This site, on a peptidase C39 domain-containing protein from Cellulophaga, posed the problem of covering an oily helix without neglecting the polar groups around it. The helix lies at the target's N-terminus and presents tryptophan, leucine and phenylalanine side chains, with an arginine among them and unpaired backbone amides at its start.

Target sequence: MYWLRYLFFLFSSTNQHGVHSPFVYTLVTKGLYKKDKYTSIKSLNTALKLLDYFKISEINLKDQNETFKALITEKFPNIGLDNNSESFIYLDNLSDKNVLFLKELERFNNDTLIYINNINKNYAHWQALITLEKIKVSIDTFHGGILFFRREQVKEHFKIRI

The starting binder was an 80-residue helical miniprotein: MMSYEEFREYLASNGGEAELYAMLERLENGDKLADFTADEKAILRAFFEHALGISEEKHSDVDLEELTATELFELYKRSQ

Co-folded model of the target and the binder:
């Protein structure tokens, strides 16, 4: 049970009114807060909203998640699964292996985004990860995290209530 | 007792949120306030007061140091 950590997240997080980055504000209001619901699993629903918002055509399922894979096939049948894609990379956790992968990642482009499920279960790893210079914007939604490399963005870390 | 501003400064400091997160995980896993160092207790009491609305002043009939996480949750719900 992680109710204390969740209450801390609520205490320290914001909605769209605490966001002053135009990039993040638009993502929050037009993407994350979109009323459509693809699934009752909050973290996967966020990931699916990102697919729609960013018009993702190919996903690198670096970690397998059969539920997420099934949801992609059902809700976004035109999206391809490609383990060499740099557009959207999915990680199911912040294991030591996945943290090392992200630290060593050199092939990415400006539009690359990383979605990481279950960041609340390894929060110290999340906190260390977002300090990496290559990561500009990070969004912590408690159960999942989003990383952006966009060079034009000021380095900034958000906790967003969803 | 840490003030709201002192607590916010702690959270903004290098490593502050990580330390609090780890202490909250310990409480969720069965530790009690009594099991923490004096410095850790000050931080946790600030969290209880400023984030949860729980303090010894408001709950003088309760021994905060001996509460389980379940009992703390029930106290939080009563204070809402």
């Amino acid at each position: 049970m992680y109710w204390l950590r969740y209450l801390f997240f609520l205490f320290s997080s914001t909605n769209q009114h605490g966001v002053h980055s135009p990039f993040v504000y638009t993502l929050v209001t037009k993407g994350l807060y979109k009323k459509d619901k693809y699934t009752s699993i909050k973290s996967l629903n966020t990931a699916l909203k990102l697919l729609d918002y960013f018009k993702i055509s190919e996903i690198n399922l670096k970690d397998q998640n059969e539920t997420f894979k099934a949801l992609i096939t059902e809700k976004f049948p035109n999206i391809g699964l490609d383990n060499n894609s740099e557009s959207f990379i999915y990680l199911d956790n912040l294991s030591d292996k996945n943290v090392l992968f992200l630290k060593e990642l050199e092939r990415f482009n400006n539009d690359t985004l990383i979605y990481i499920n279950n960041i609340n279960k390894n929060y110290a790893h999340w906190q260390a990860l977002i300090t990496l210079e290559k990561i500009k914007v990070s969004i912590d939604t408690f159960h999942g995290g989003i990383l952006f490399f966009r060079r034009e963005q000021v380095k900034e870390h958000f906790k967003i209530r969803i | 007792m840490m003030s709201y501003e002192e607590f916010r400064e702690y959270l903004a400091s290098n490593g502050g949120e990580a330390e609090l997160y780890a202490m909250l995980e310990r409480l969720e896993n069965g530790d009690k306030l009594a099991d923490f160092t004096a410095d850790e207790k000050a931080i946790l009491r600030a969290f209880f007061e400023h984030a949860l609305g729980i303090s010894e002043e408001k709950h003088s009939d309760v021994d905060l140091e001996e509460l389980t996480a379940t009992e703390l949750f029930e106290l939080y719900k009563r204070s809402q």

All structures and binding effects here were model predictions, and experiments might show something different. Each trial was compared with the reference, meaning the best design up to that point.

## Trial 1: L11E, E28N, L52F

Once L11E, E28N and L52F were introduced, the design became a far weaker binder in the prediction, with no reliable pose. In the reference, binder E28 had hydrogen-bonded to the backbone of target W3, L4 and R5 and formed a salt bridge with R5. A carboxylate suits the start of a helix, and the shorter, neutral asparagine would be a poor substitute. However, L11E also put a charge where leucine had met target F8, and L52F added bulk by target L7, so the blame could not be assigned.

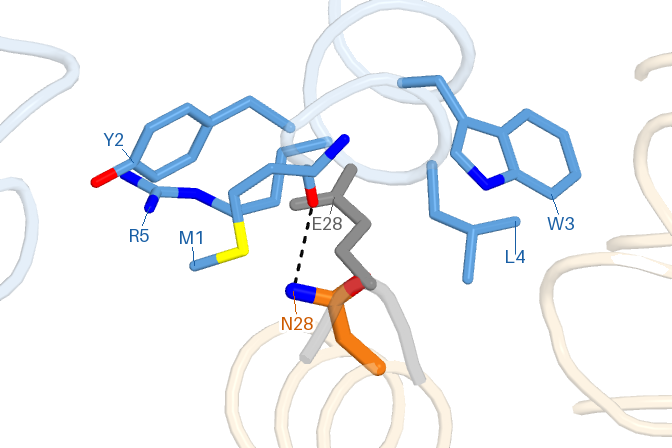
E28N beside target M1 through R5, with the old side chain gray, the new one orange and target residues blue. The close-ups each come from a single predicted structure, whose polar contacts are dashed; the text counts only contacts that most of the models share.

## Trial 2: E17D, E28K, A51T

The variant with E17D, E28K and A51T gave a large predicted loss of affinity and could not be placed with confidence. Lysine at binder position 28 would face the positive end of the target helix and its R5, an obvious candidate for repulsion. E17D also shortened the salt-bridge partner of target K159, and A51T added a polar branch where alanine had touched target F11.

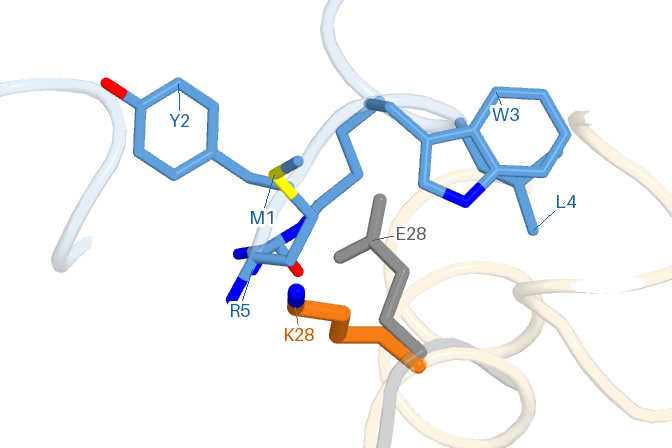
E28K near target M1 through R5, with the variant laid onto the earlier design's pose.

## Trial 3: E17K, E25S, Y76H

Relative to the reference, E17K, E25S and Y76H were predicted to be highly detrimental, and the pose was again uncertain. Binder E17 and E25 had paired with target K159 and R5, respectively, and neither new side chain could form such a salt bridge. Y76H also left a smaller, more polar ring to cover target L7.

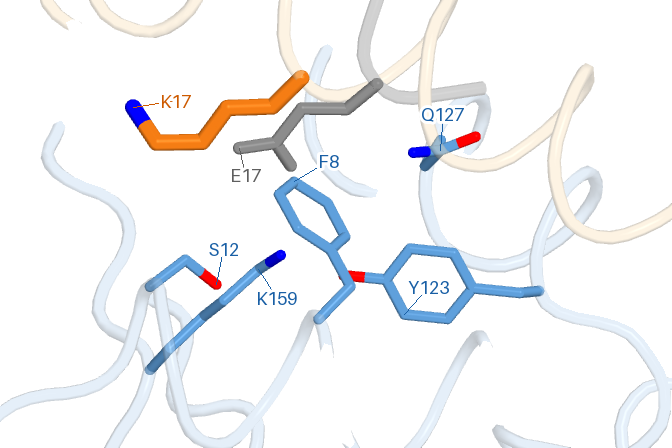
E17K with target F8, S12, Y123, Q127 and K159.

## Trial 4: A69L, L72M, F73W

My read on A69L, L72M and F73W was that they probably made no real difference to predicted affinity. Binder L69 reached target W3 and L4, where alanine had only grazed W3, but M72 gave up the contact with L4. W73 lay against target W3 as phenylalanine had. Hydrophobic cover seemed mostly to have been redistributed, and the starting design remained the reference.

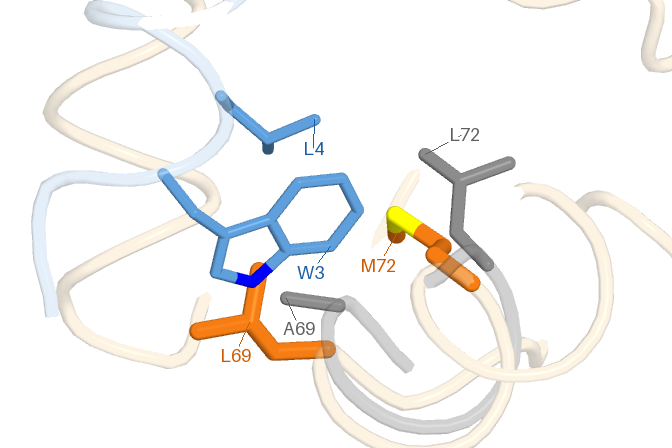
L72M and A69L beside target W3 and L4.

## Trial 5: E17Y, L20Y, F73V

For E17Y, L20Y and F73V, the computed call was that binding went sharply down. Both tyrosines met target F8, but Y17 could only rest against target K159, without glutamate's salt bridge. V73 touched target W3 and L4, while binder L72 lost W3. Crowding around F8 or the missing charge pair may have contributed, though neither was tested alone.

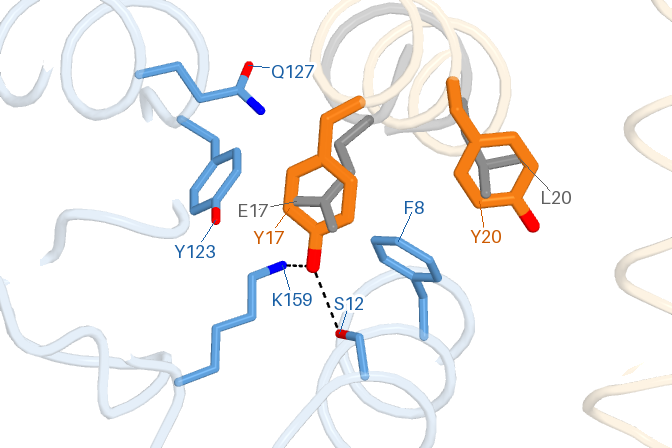
E17Y and L20Y with target F8, S12, Y123, Q127 and K159.

## Trial 6: N14P

N14P was expected to leave the strength of the complex essentially unchanged. Neither asparagine nor proline made lasting contact with the target from this position in the binder's second helix, and the replacement was not kept.

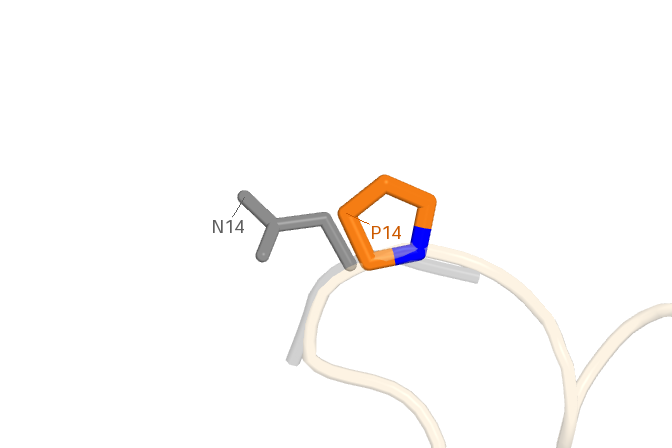
N14P, with no target residue near enough to be drawn.

## Trial 7: L20M

With L20M introduced, the modelled binder was neither tighter nor weaker. Methionine took over leucine's contact with target F8, a conservative exchange of aliphatic side chains. Binder E17 slipped off F8 and binder Y21 lost its hydrogen bond to the backbone of target N120, apparently at little net cost. The reference stood.

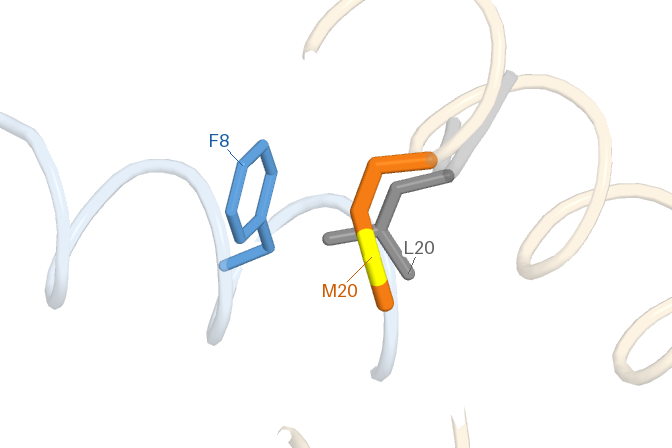
L20M beside target F8.

## Trial 8: F73M

The F73M variant came out at predicted parity and was not adopted. Methionine leaned on target W3 just as phenylalanine had, suggesting that this contact did not require an aromatic ring.

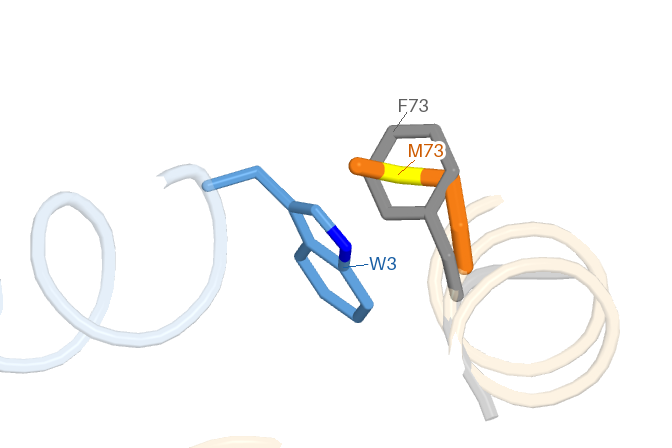
F73M beside target W3.

## Trial 9: F7W, L11Y, E17T

Together, F7W, L11Y and E17T were predicted to be strongly beneficial, and this design became the reference. Binder T17 exchanged glutamate's salt bridge to target K159 for a hydrogen bond and nestled against target Y123. W7 met target F8 where phenylalanine had met F11, while Y11 only brushed target F8 and K159.

Nearby, binder R8 gained a hydrogen bond to the backbone of target F11, and the backbone of binder A12 gained one to target K159. These came despite the loss of binder E25's salt bridge to target R5. I inferred that a shorter residue at 17 might let this end of the binder seat more closely, but the three replacements had to share the credit.

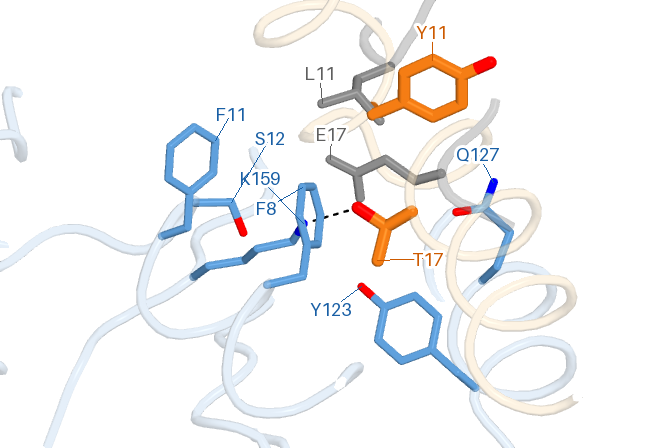
E17T and L11Y with target F8, F11, S12, Y123, Q127 and K159.

## Trial 10: A12L, L27Q, A51F

I read A12L, L27Q and A51F as a probable large loss in computed affinity, and no dependable pose emerged. Leucine added bulk where the backbone of binder A12 had bonded to target K159, and phenylalanine did so where A51 had met target F11. L27Q made a contact with target L4 polar. Any of these could have disturbed the fit.

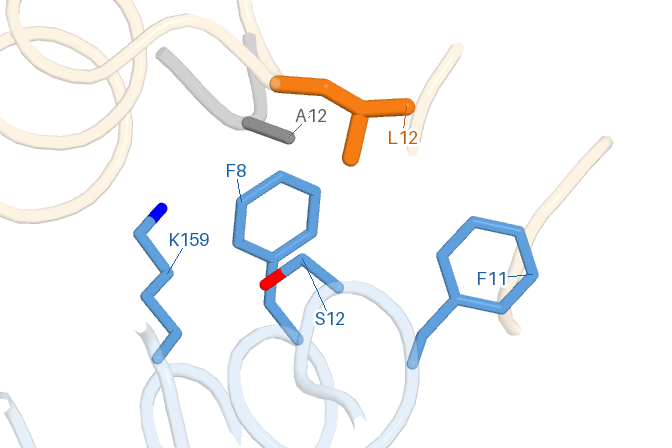
A12L with target F8, F11, S12 and K159.

## Trial 11: R8M, N14P, T17E

The call for R8M, N14P and T17E was a steep fall in predicted binding. Binder M8 still touched target F11 but could not supply arginine's hydrogen bond to its backbone. P14 lacked the contact that N14 had by then made with target I130. E17 restored the salt bridge to target K159, yet the bond from binder A12 to that lysine disappeared. The charge pair evidently did not make up for the other changes.

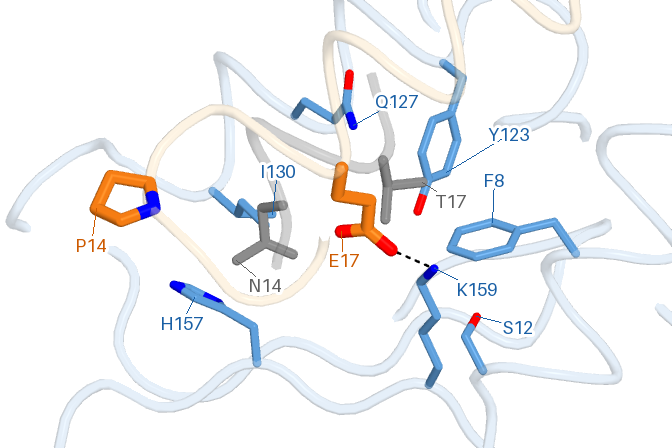
T17E and N14P with target F8, Y123, I130, H157 and K159.

## Trial 12: N14T, E25Y, F47I

N14T, E25Y and F47I were expected to weaken the complex greatly, and the binder shifted on the target. T14 and Y25 lost their predecessors' contacts with target I130 and R5, respectively. Binder F47 had covered target L4 and F8, whereas isoleucine met L7 and F11. The hydrogen bonds from binder R8 and A12 also vanished. Removing a central ring may have let the helices slide, although this was not isolated.

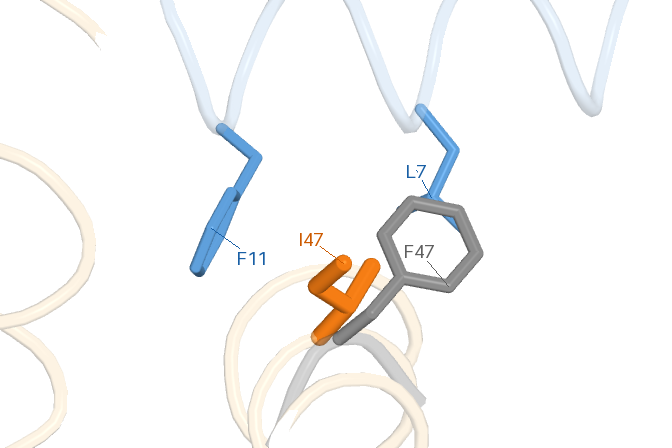
F47I near target L7 and F11, with the old binder laid onto the new pose.

## Trial 13: E28R, L52K, Y76N

After E28R, L52K and Y76N went in, the binder was predicted to be far weaker, without a credible pose. Arginine reversed the charge that had capped the target helix and paired with its R5. Meanwhile, binder L52 and Y76, both packed against target L7, gave way to polar side chains poorly suited to covering leucine.

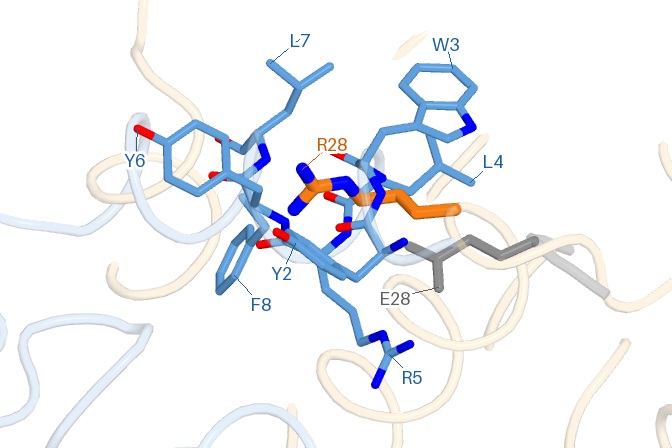
E28R near target Y2 through F8, with the variant laid onto the earlier design's pose.

## Trial 14: L20M, L52M, F73K

The combination of L20M, L52M and F73K yielded a predicted affinity gain and became the reference. Binder L52 had touched only target L7, but the longer, flexible methionine also reached W3 and L4. M20 stayed on target F8, and K73 lay against target W3, presumably through its aliphatic stem. Since L20M had been neutral earlier and position 73 kept the same partner, M52 was my leading explanation, though it was never tried alone.

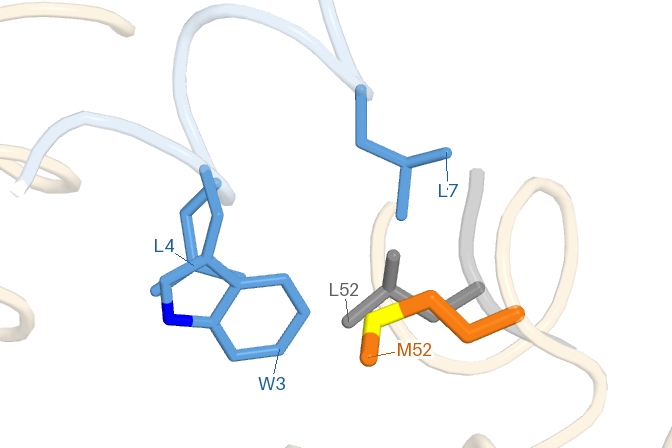
L52M with target W3, L4 and L7.

## Trial 15: N14P

Relative to this reference, N14P was predicted to benefit binding, and it was kept. Asparagine had hydrogen-bonded to target Y123 and touched I130; proline gave up the hydrogen bond and packed against both I130 and H157. In trials 6 and 11, P14 had made no steady target contact. Its value therefore seemed to depend on the surrounding residues bringing its ring within reach of this patch.

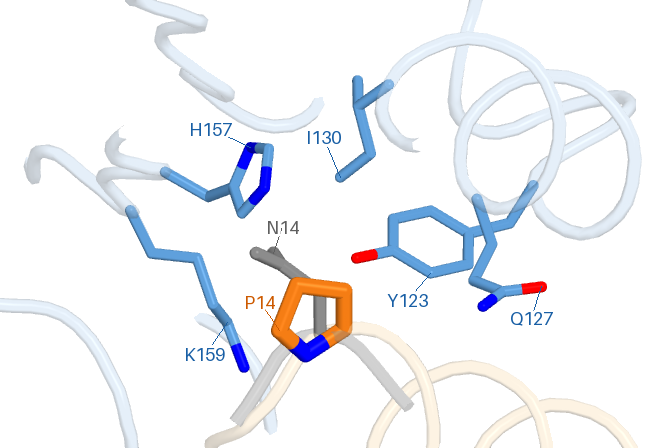
N14P with target Y123, Q127, I130, H157 and K159.

## Trial 16: A18R, H50Y, A51F

My read on A18R, H50Y and A51F was a probable loss in modelled affinity, so they were not kept. Binder R18 added target A124 to alanine's contacts with Y123 and Q127, and F51 reached target F8 as well as F11. But Y50 lost histidine's contact with F11, binder W7 and R8 no longer packed on it, and A12 lost its bond to target K159. The larger side chains may have displaced their neighbours.

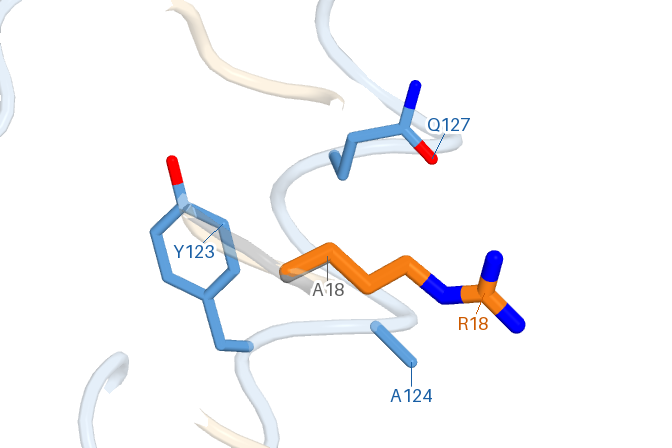
A18R with target Y123, A124 and Q127.

## What the target asked of a binder

The best design came from trial 15 and carried F7W, L11Y, N14P, E17T, L20M, L52M and F73K. Its interface was confidently modelled, and it was predicted to bind far better than the starting design.

Final sequence: MMSYEEWREYYASPGGTAEMYAMLERLENGDKLADFTADEKAILRAFFEHAMGISEEKHSDVDLEELTATELKELYKRSQ

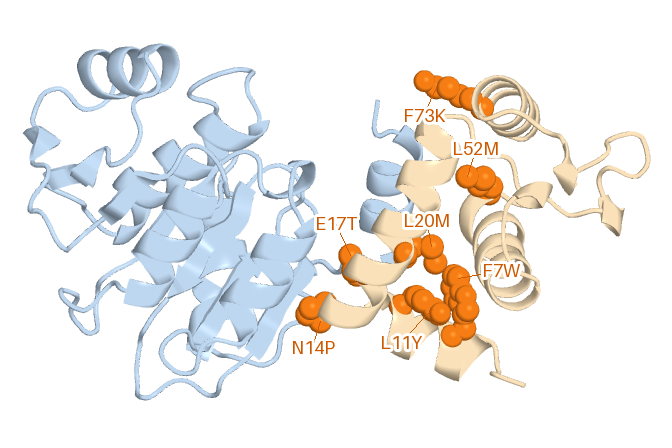
The final complex, with the target pale blue, the binder pale orange and side chains that differ from the start as orange spheres.

The predictions favored continuous hydrophobic cover for the target's first helix. Binder M20, Y21, L24 and F47 surrounded target F8, while L27, M52, L72 and Y76 covered the stretch formed by target W3, L4 and L7. Binder W7, H50 and A51 met target F11. Position 73 was more permissive, accepting methionine or, alongside other replacements, tryptophan or lysine.

At the edges, the favored designs kept glutamate at binder position 28 to cap the target helix and pair with its R5, and arginine at 8 to bond to the backbone of target F11. Small residues at 12, 17 and 18 sat close to target K159 and Y123, with T17 and the A12 backbone bonding to the lysine. In that setting, proline at 14 suited target I130 and H157.

The predictions argued against losing the acid at binder position 28, adding bulk at 12 or 51, and putting polar residues against target L4 or L7. Those warnings all came from combined replacements, so each remained an inference.